**Computational notebook: a 66-residue minibinder against a VapC family toxin**

Target, a type II toxin-antitoxin system VapC family toxin from Candidatus Bathyarchaeota archaeon: MDAMRLVDADILSYALFRKHDAHPYCWPLLQNAIHGRISVAIATVSMLEAYHALVEDYMVERDEAFRKLDALARSRRIKFLPMTIDIARKAIEVAKIHEVRSFDANLVASAETNGISVIMSNDKHVARLCRERGLILENPIPEEVTKKMRL
Starting design, the first lead: QRLLDRVRRLFRRFRRDPNEDTYDALLRELERVQRRADDGGDDDDDDEVEAILADMIDLMLDELDV

Predicted complex (target, then binder):
Amino acid sequence: MDAMRLVDADILSYALFRKHDAHPYCWPLLQNAIHGRISVAIATVSMLEAYHALVEDYMVERDEAFRKLDALARSRRIKFLPMTIDIARKAIEVAKIHEVRSFDANLVASAETNGISVIMSNDKHVARLCRERGLILENPIPEEVTKKMRL
Amino acid sequence: QRLLDRVRRLFRRFRRDPNEDTYDALLRELERVQRRADDGGDDDDDDEVEAILADMIDLMLDELDV
Repeated sequence: MDAMRLVDADILSYALFRKHDAHPYCWPLLQNAIHGRISVAIATVSMLEAYHALVEDYMVERDEAFRKLDALARSRRIKFLPMTIDIARKAIEVAKIHEVRSFDANLVASAETNGISVIMSNDKHVARLCRERGLILENPIPEEVTKKMRL
Repeated sequence: QRLLDRVRRLFRRFRRDPNEDTYDALLRELERVQRRADDGGDDDDDDEVEAILADMIDLMLDELDV
């Protein structure tokens, strides 16, 4: 009934960082996923990318970033997608064909390998890749907010 | 008796005085609840434990934001 969504690291990082302008739109999505109100998958690599963003881009204290992601990782209602060699091989092929970064290719390869057709991301390169691969991109962040984020 | 009552008490303590000690108490209880959910039980108890786990994760993510 409810289609599963693969959540990109950018959306995850906004959800975990209260001071971010996108937080009011991304946190409710993650909160609903934690409670099983929507079906969400997260690639395990995206957890690492979110840690990097919190610490390196938003200057969140390392222990705080760890505590948030460690607590999230204990969710039984979010589907965490492991990195496998089959996903890596597909991601390399996707990166070659579409001339995209390896992390964007990995996100799409993870979705396709796991039968997921909807990706949530604010990244324009992910949006292009979704169009080229026939996947649906959803961005929970209103356009007026994304314009502020660029300023 | 009630797992929910213990969780609520620990969470109220953390909300009132958020620090490393009150966080560690929540974390220990989170780990205990997670182990209980992983070990299973009868169906009614499993659903309640999983709902409590989700509530704890939610609150920890919301309350750990600085």

The site on the target combines two kinds of surface. One is strongly basic, with R18, K19, R67, K68, R74, R76 and R77. The other is greasier, with L16, W27, I34, A71 and L72, and has the polar residues Q31 and H35 beside it. The starting binder meets this site with its helix 2, its helix 3 and the short loop that ends the chain. On helix 2, Y23 rests against target R67, L30 and Q34 lie against R74, and E31 and D38 form salt bridges with R74 and R76. On helix 3, E50 pairs with R76, while A54, I57 and L61 cover the greasy patch. D58 hydrogen-bonds to Q31 and H35, and D62 and D65 reach R18. Everything below, structures and outcomes alike, is computed from predicted complexes judged at their interfaces; nothing has been measured. Each design is compared with the current lead, and its substitutions carry forward only if it replaces that lead.

1. Design 1 makes one substitution on helix 2, Q34P, and predicted affinity stays essentially level; the starting design remains the current lead. Q34 hydrogen-bonds to target R74 and lies against it, whereas P34 has no steady contact with the target. Elsewhere, Y23 gains contact with A71, but the salt bridges from D38 to R76 and from D65 to K68 disappear. Proline has no polar side chain to replace the lost hydrogen bond, so the level result suggests that this bond contributes little.

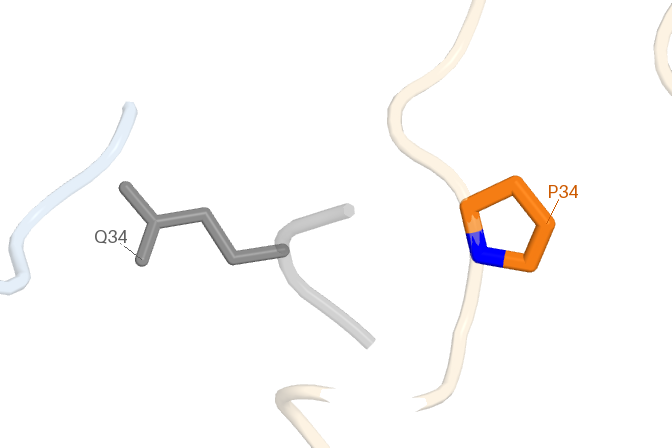
Close-up of Q34P, with the old side chain in gray and the new one in orange; no target residue is close enough to be drawn. The close-ups each come from a single predicted structure, whose polar contacts are dashed; the discussion ignores those that don't recur across predictions.

2. Design 2 combines Q34E on helix 2 with A54S and I57Y on helix 3. The calculation strongly disfavors the set, and the current lead stays. In the lead, Q34 contacts R74, A54 sits against I34 and H35, and I57 lies against I34, A71, R74 and S75. The prediction doesn't settle on a reliable placement for the new binder, so there are no new contacts to compare. One plausible factor is size, since tyrosine is much bulkier than the isoleucine it replaces in a closely packed spot, but the three changes can't be separated.

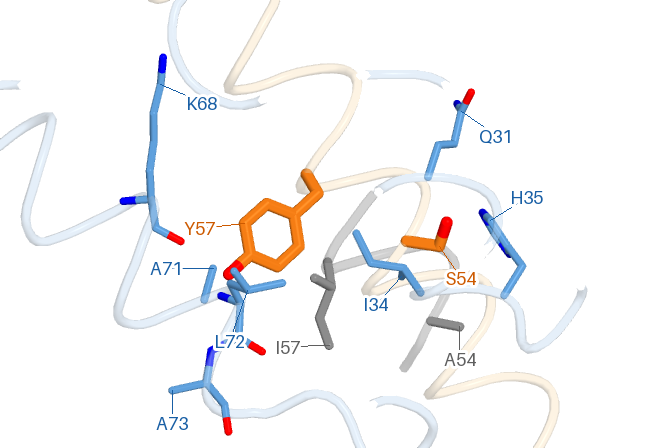
Close-up of I57Y and A54S, with target residues Q31, I34, H35, K68, A71, L72 and A73.

3. Design 3 changes the last two residues of the chain, D65P and V66W. Predicted affinity rises, and both substitutions pass into the new current lead. D65 had salt bridges with target R18 and K68 but also sat near the like-charged E64 of the target; P65 makes no steady contact. V66 had only a marginal contact with E64, while W66 lies against R67. Q34 also gains contact with R76 and L53 with R74, though the D38 salt bridge to R76 is lost. Tryptophan's broad aromatic face may suit the long arginine side chain, but the pair was tested together, so neither change can claim the gain.

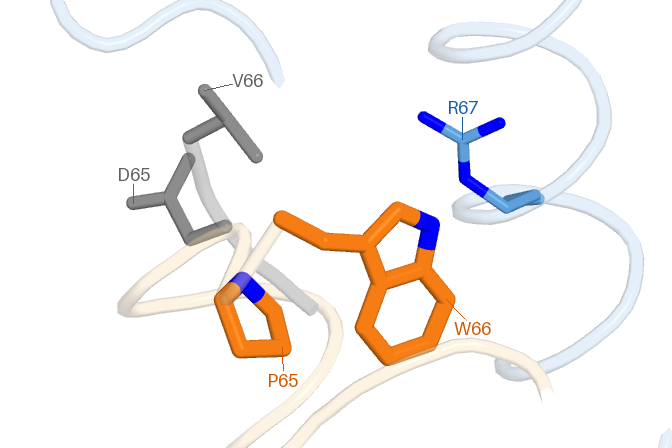
Close-up of D65P and V66W, with target residue R67.

4. Design 4 makes a single substitution near the end of helix 2, A37L. The calculation favors it, and L37 joins the current lead. Neither the alanine nor the leucine has a steady contact with the target, so the residue's own contacts do not explain the gain. The changes lie elsewhere: D38 regains its salt bridge with R76 and L64 comes to rest on R67, while E20 loses a salt bridge with R67.

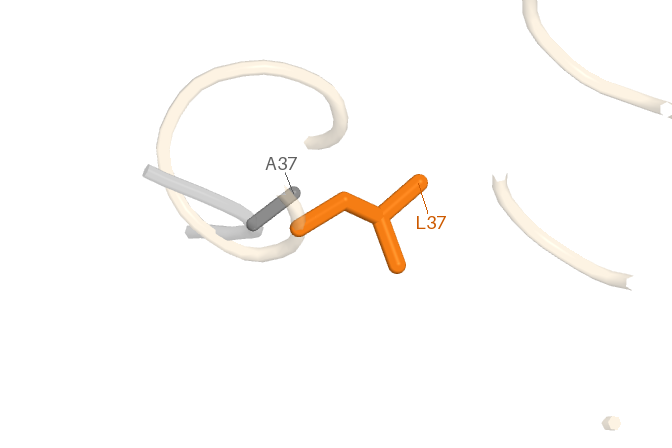
Close-up of A37L; no target residue is close enough to be drawn.

5. Design 5 carries Y23F on helix 2, D58V on helix 3 and W66S in the final loop. Predicted affinity falls, and the current lead is kept. F23 settles against target R67, where Y23 had only slight contact with A71 and R74. S66 gives up the tryptophan's contact with R67 but gains hydrogen bonds to E64 and R18 and touches F17 and V60. V58 still covers Q31 and H35, and adds W27 and I34, yet the hydrogen bonds D58 made to Q31 and H35 are gone. Valine cannot form those side-chain bonds, which may account for the drop, although the three changes arrive together.

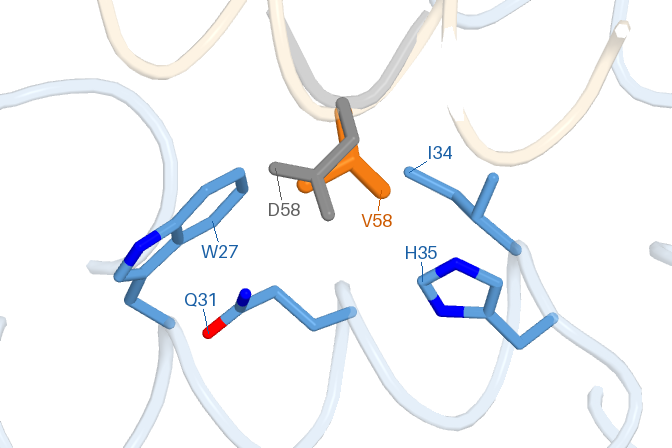
Close-up of D58V, with target residues W27, Q31, I34 and H35.

6. Design 6 pairs L27M on helix 2 with D55N on helix 3, and it is disfavored by the calculation; neither is carried forward. The direct contacts hardly move: M27 lies against target R74 just as L27 does, and N55 grazes H35 as D55 did. Two contacts vanish elsewhere, the D38 salt bridge with R76 and the packing of L64 against R67. Those losses may contribute, but the substituted positions themselves offer no clear explanation.

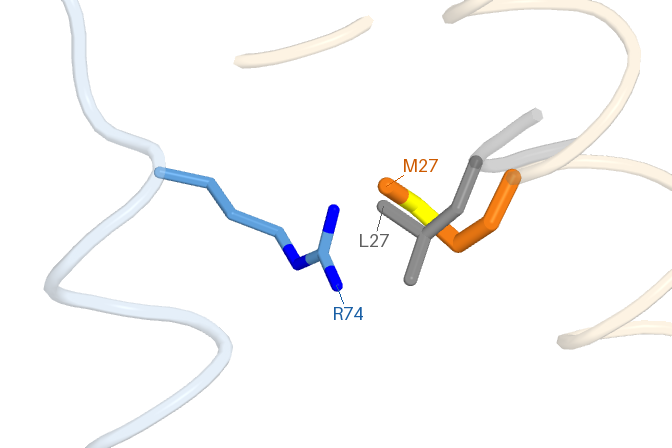
Close-up of L27M, with target residue R74.

7. Design 7 introduces L53Q and A54L on helix 3 and L64E in the final loop. Its predicted affinity falls a long way, and the current lead stands. Q53 exchanges leucine's contact with R74 and R76 for a hydrogen bond to R76, and L54 keeps A54's contacts with I34 and H35. At position 64, leucine covers the target's E64, R67 and K68, while the new glutamate only grazes R18. D58 also loses its contacts with Q31, and D38 its salt bridge with R76. Replacing two greasy side chains with polar ones probably strips away useful packing, though no single change can be blamed.

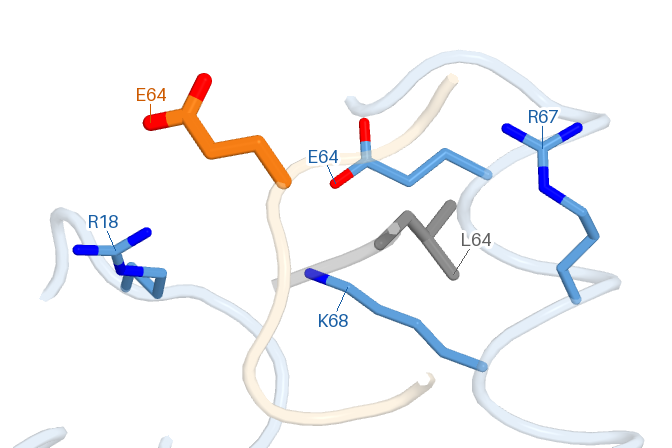
Close-up of L64E in the binder, with target residues R18, E64, R67 and K68.

8. Design 8 joins Q34L on helix 2 to I57S and L61M on helix 3. The calculation puts it far below the current lead, which does not change. In that lead, Q34 barely reaches R76, I57 lies against I34, A71 and S75, and L61 fills the space beside L16, W27, K68 and L72. No dependable placement is predicted for the new binder, so its contacts can't be read. Serine is small and polar where isoleucine was greasy, a likely handicap, but the result belongs to all three substitutions.

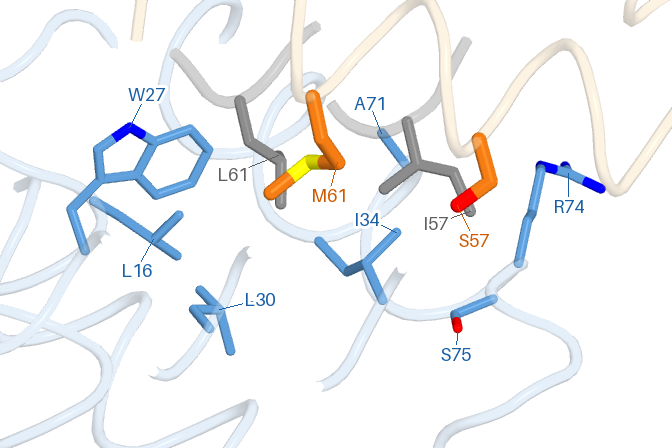
Close-up of L61M and I57S, with target residues L16, W27, L30, I34, A71, R74 and S75.

9. Design 9 tests helix 2 with L27H alone, and predicted affinity falls; L27 remains in the current lead. H27 keeps leucine's contact with target R74 and even adds a hydrogen bond to it. Against that, D38 loses its salt bridge with R76 and L64 its contact with R67. The new polar contact apparently does not make up for what goes missing elsewhere.

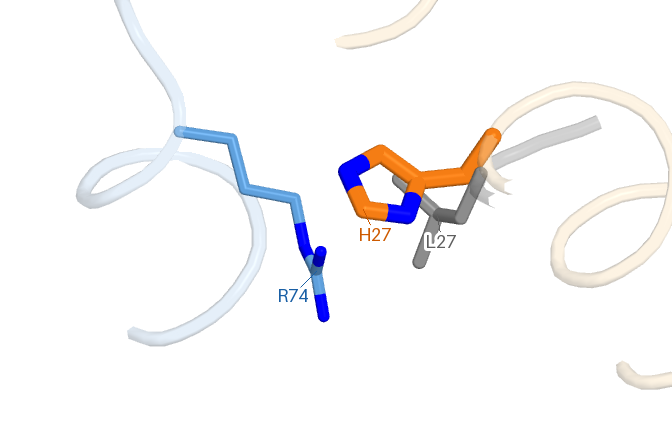
Close-up of L27H, with target residue R74.

10. Design 10 makes one substitution at the end of the chain, W66E, and its predicted affinity is about the same as before, so the current lead is retained. W66 lies against R67 and bonds to it through its backbone; E66 has no steady contact with the target. The whole pose shifts. Y23 now touches R67 and hydrogen-bonds to its backbone, and Q34 bonds to the backbone of R74, while E50 loses its salt bridge with R77, A54 its contact with H35 and I57 its contact with I34. These gains and losses may roughly cancel.

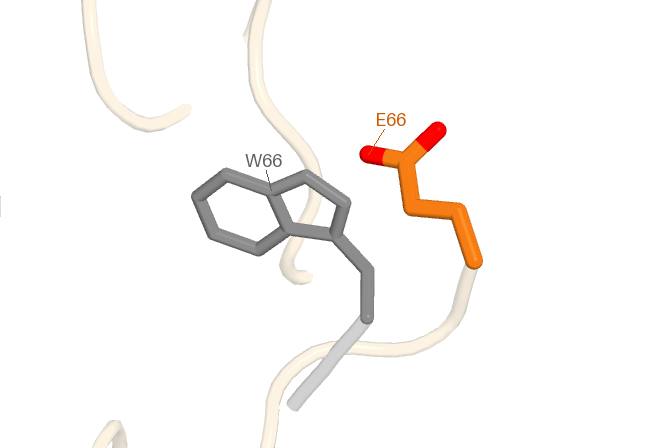
Close-up of W66E; no target residue is close enough to be drawn.

11. Design 11 places three substitutions along helix 2: E31R, Q34D and D38W. The calculation disfavors them heavily, and none enters the current lead. E31 has a salt bridge with target R74, but R31 has no steady contact. D34 gains a salt bridge with R76, while W38 loses the one D38 made to that same residue. Arginine carries the wrong charge to pair with R74, which may be part of the problem, though the three effects are not separated.

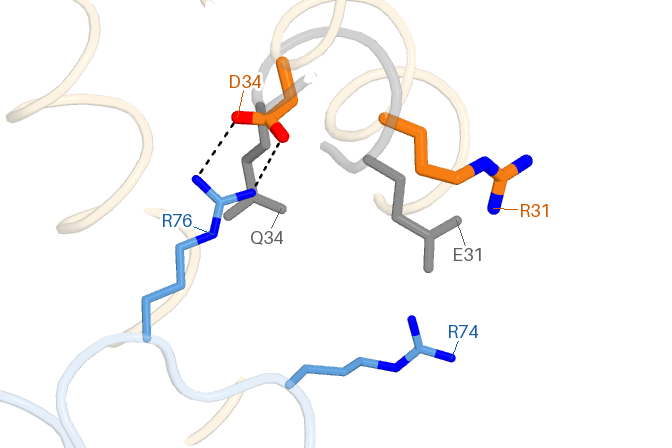
Close-up of Q34D and E31R, with target residues R74 and R76.

12. Design 12 alters two greasy positions on helix 3, A54V and L61F, and predicted affinity drops sharply; the current lead holds. V54 touches the same I34 and H35 as the alanine. F61 still meets L16, W27 and K68 but no longer L72. Nearby, I57 loses S75, D58 loses its packing on Q31 and D62 its contact with W27, while E20 and Y23 gain contact with R67. Both new side chains are larger, so crowding is a reasonable guess, but the contacts alone do not account for so large a fall.

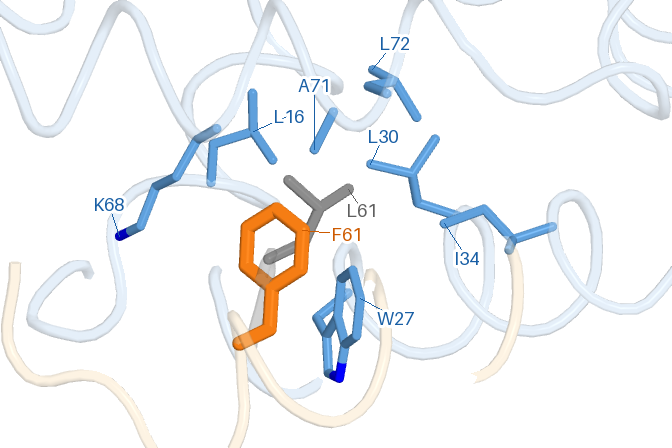
Close-up of L61F, with target residues L16, W27, L30, I34, K68, A71 and L72.

13. Design 13 brings together L27E and E31R on helix 2 and D62E on helix 3. Predicted affinity falls, leaving the current lead in place. E27 adds a salt bridge to leucine's contact with R74, but R31 now sets like charge near that arginine, where E31 had a salt bridge. E62 keeps D62's contact with W27 and gains a backbone hydrogen bond to R18. Losses include the E50 salt bridge with R77 and the contact of L61 with L72. Repulsion between R31 and R74 is a plausible cost, but the combination hides each separate effect.

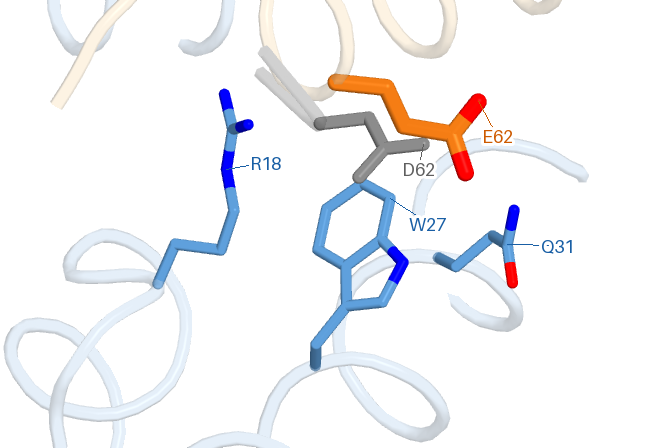
Close-up of D62E, with target residues R18, W27 and Q31.

14. Design 14 combines L27Y on helix 2 with E50D and D55H on helix 3, and the calculation disfavors it; the current lead continues. Y27 still lies against R74. D50 trades the glutamate's salt bridge with R77 for one with R76, and H55 now rests on H35, which D55 barely reached. The salt bridge from E31 to R74 is lost. That loss may matter, since the direct contacts at the three changed positions are otherwise kept or replaced.

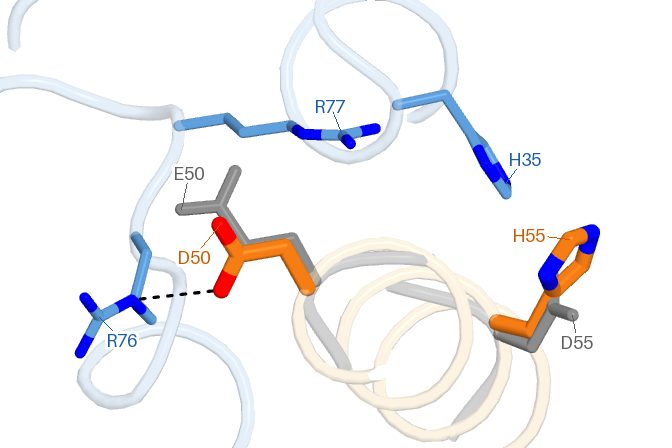
Close-up of E50D and D55H, with target residues H35, R76 and R77.

15. Design 15 carries Y23F on helix 2, D62E on helix 3 and W66S in the final loop. Predicted affinity rises, and all three substitutions enter the new current lead. F23 lies against target A71. E62 keeps the contact with W27 and adds hydrogen bonds to Q31 and, through its backbone, to R18. S66 exchanges R67 for F17 and V60, with hydrogen bonds to E64 and R18. E20 gains a salt bridge with R67, though D38 loses its own with R76. The added polar contacts fit the gain, but it belongs to the set. Design 5 shares Y23F and W66S but has D58V in place of D62E, so those two shared changes do not guarantee a rise.

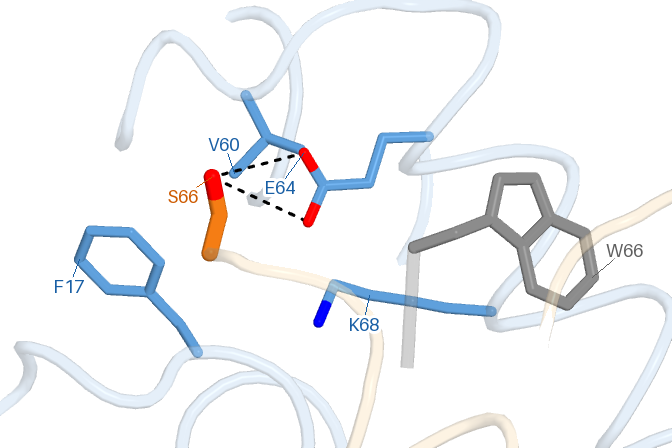
Close-up of W66S, with target residues F17, V60, E64 and K68.

16. Design 16 returns to the last residue with S66V alone, and predicted affinity falls; S66 stays in the current lead. V66 keeps contact with F17 and V60, adds K19, and retains the backbone hydrogen bonds to R18 and E64. What it lacks is the serine side chain's own hydrogen bond to E64, which valine cannot make. That loss probably matters, although E50 also loses its salt bridge with R77.

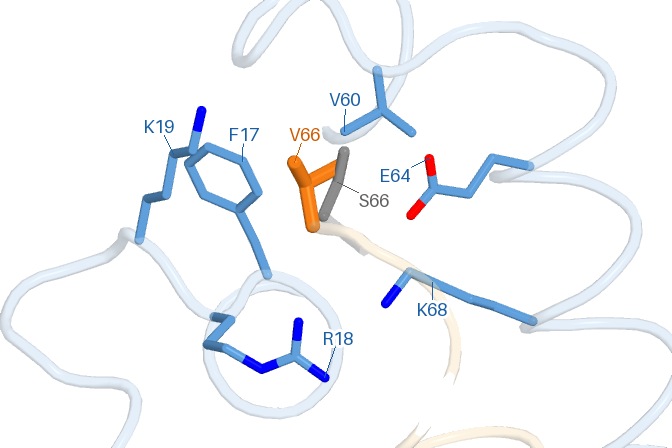
Close-up of S66V, with target residues F17, R18, K19, V60, E64 and K68.

17. Design 17 makes one substitution on helix 3, A51D, and predicted affinity is practically unchanged, so the current lead remains. A51 barely reaches R77, while D51 forms a salt bridge with it. At the same time E50 loses its salt bridge with that same arginine. One acidic partner seems simply to replace the other, which would explain the level result.

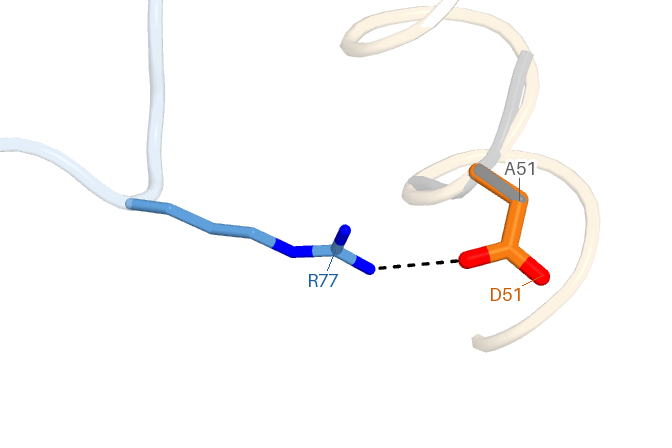
Close-up of A51D, with target residue R77.

The best design overall is therefore the lead set by design 15. It differs from the start by Y23F, A37L, D62E, D65P and V66S, and its predicted affinity is far higher than that of the starting binder.

Final design: QRLLDRVRRLFRRFRRDPNEDTFDALLRELERVQRRLDDGGDDDDDDEVEAILADMIDLMLEELPS

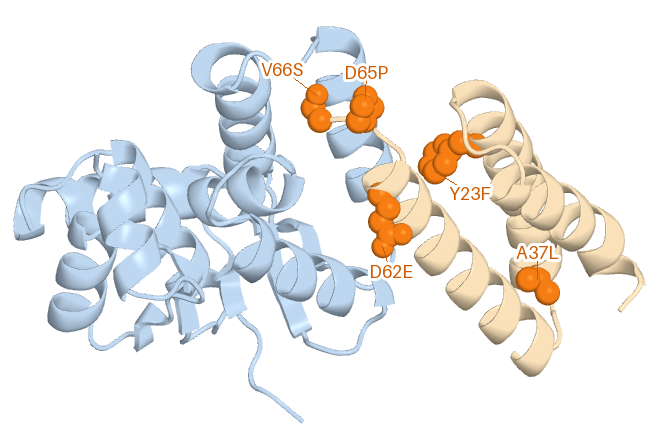
The whole final complex, with the target in pale blue, the binder in pale orange, and the side chains that differ from the start shown as orange spheres.

What this target wants, as far as the predictions go, is a greasy center with acidic and polar groups around it. On helix 3, the predictions favor keeping A54, I57 and L61 against I34, A71, L16 and W27. Every design that changes one of them falls far behind, though always with other changes present. Beside them, D58 is best kept for its hydrogen bonds to Q31 and H35, and glutamate at 62 looks promising, having appeared in one favored set and one disfavored set.

Around R74, R76 and R77, acidic side chains suit the basic surface. E31 faces R74, and both sets that put arginine there lose predicted affinity. E50 serves R77, but adding a second acid at 51 brings no gain. L27 should stay: all four replacements fare worse, though only histidine was tested alone. Position 34 tolerates proline, so its hydrogen bond seems dispensable, while leucine at 37 helps without touching the target.

At the end of the chain, L64 is worth keeping for its packing, and a small polar serine at 66 is favored over valine beside the target's E64. The things to avoid are positive charge facing R74, polar or oversized side chains in the greasy center, and the assumption that one new contact will pay for others lost elsewhere.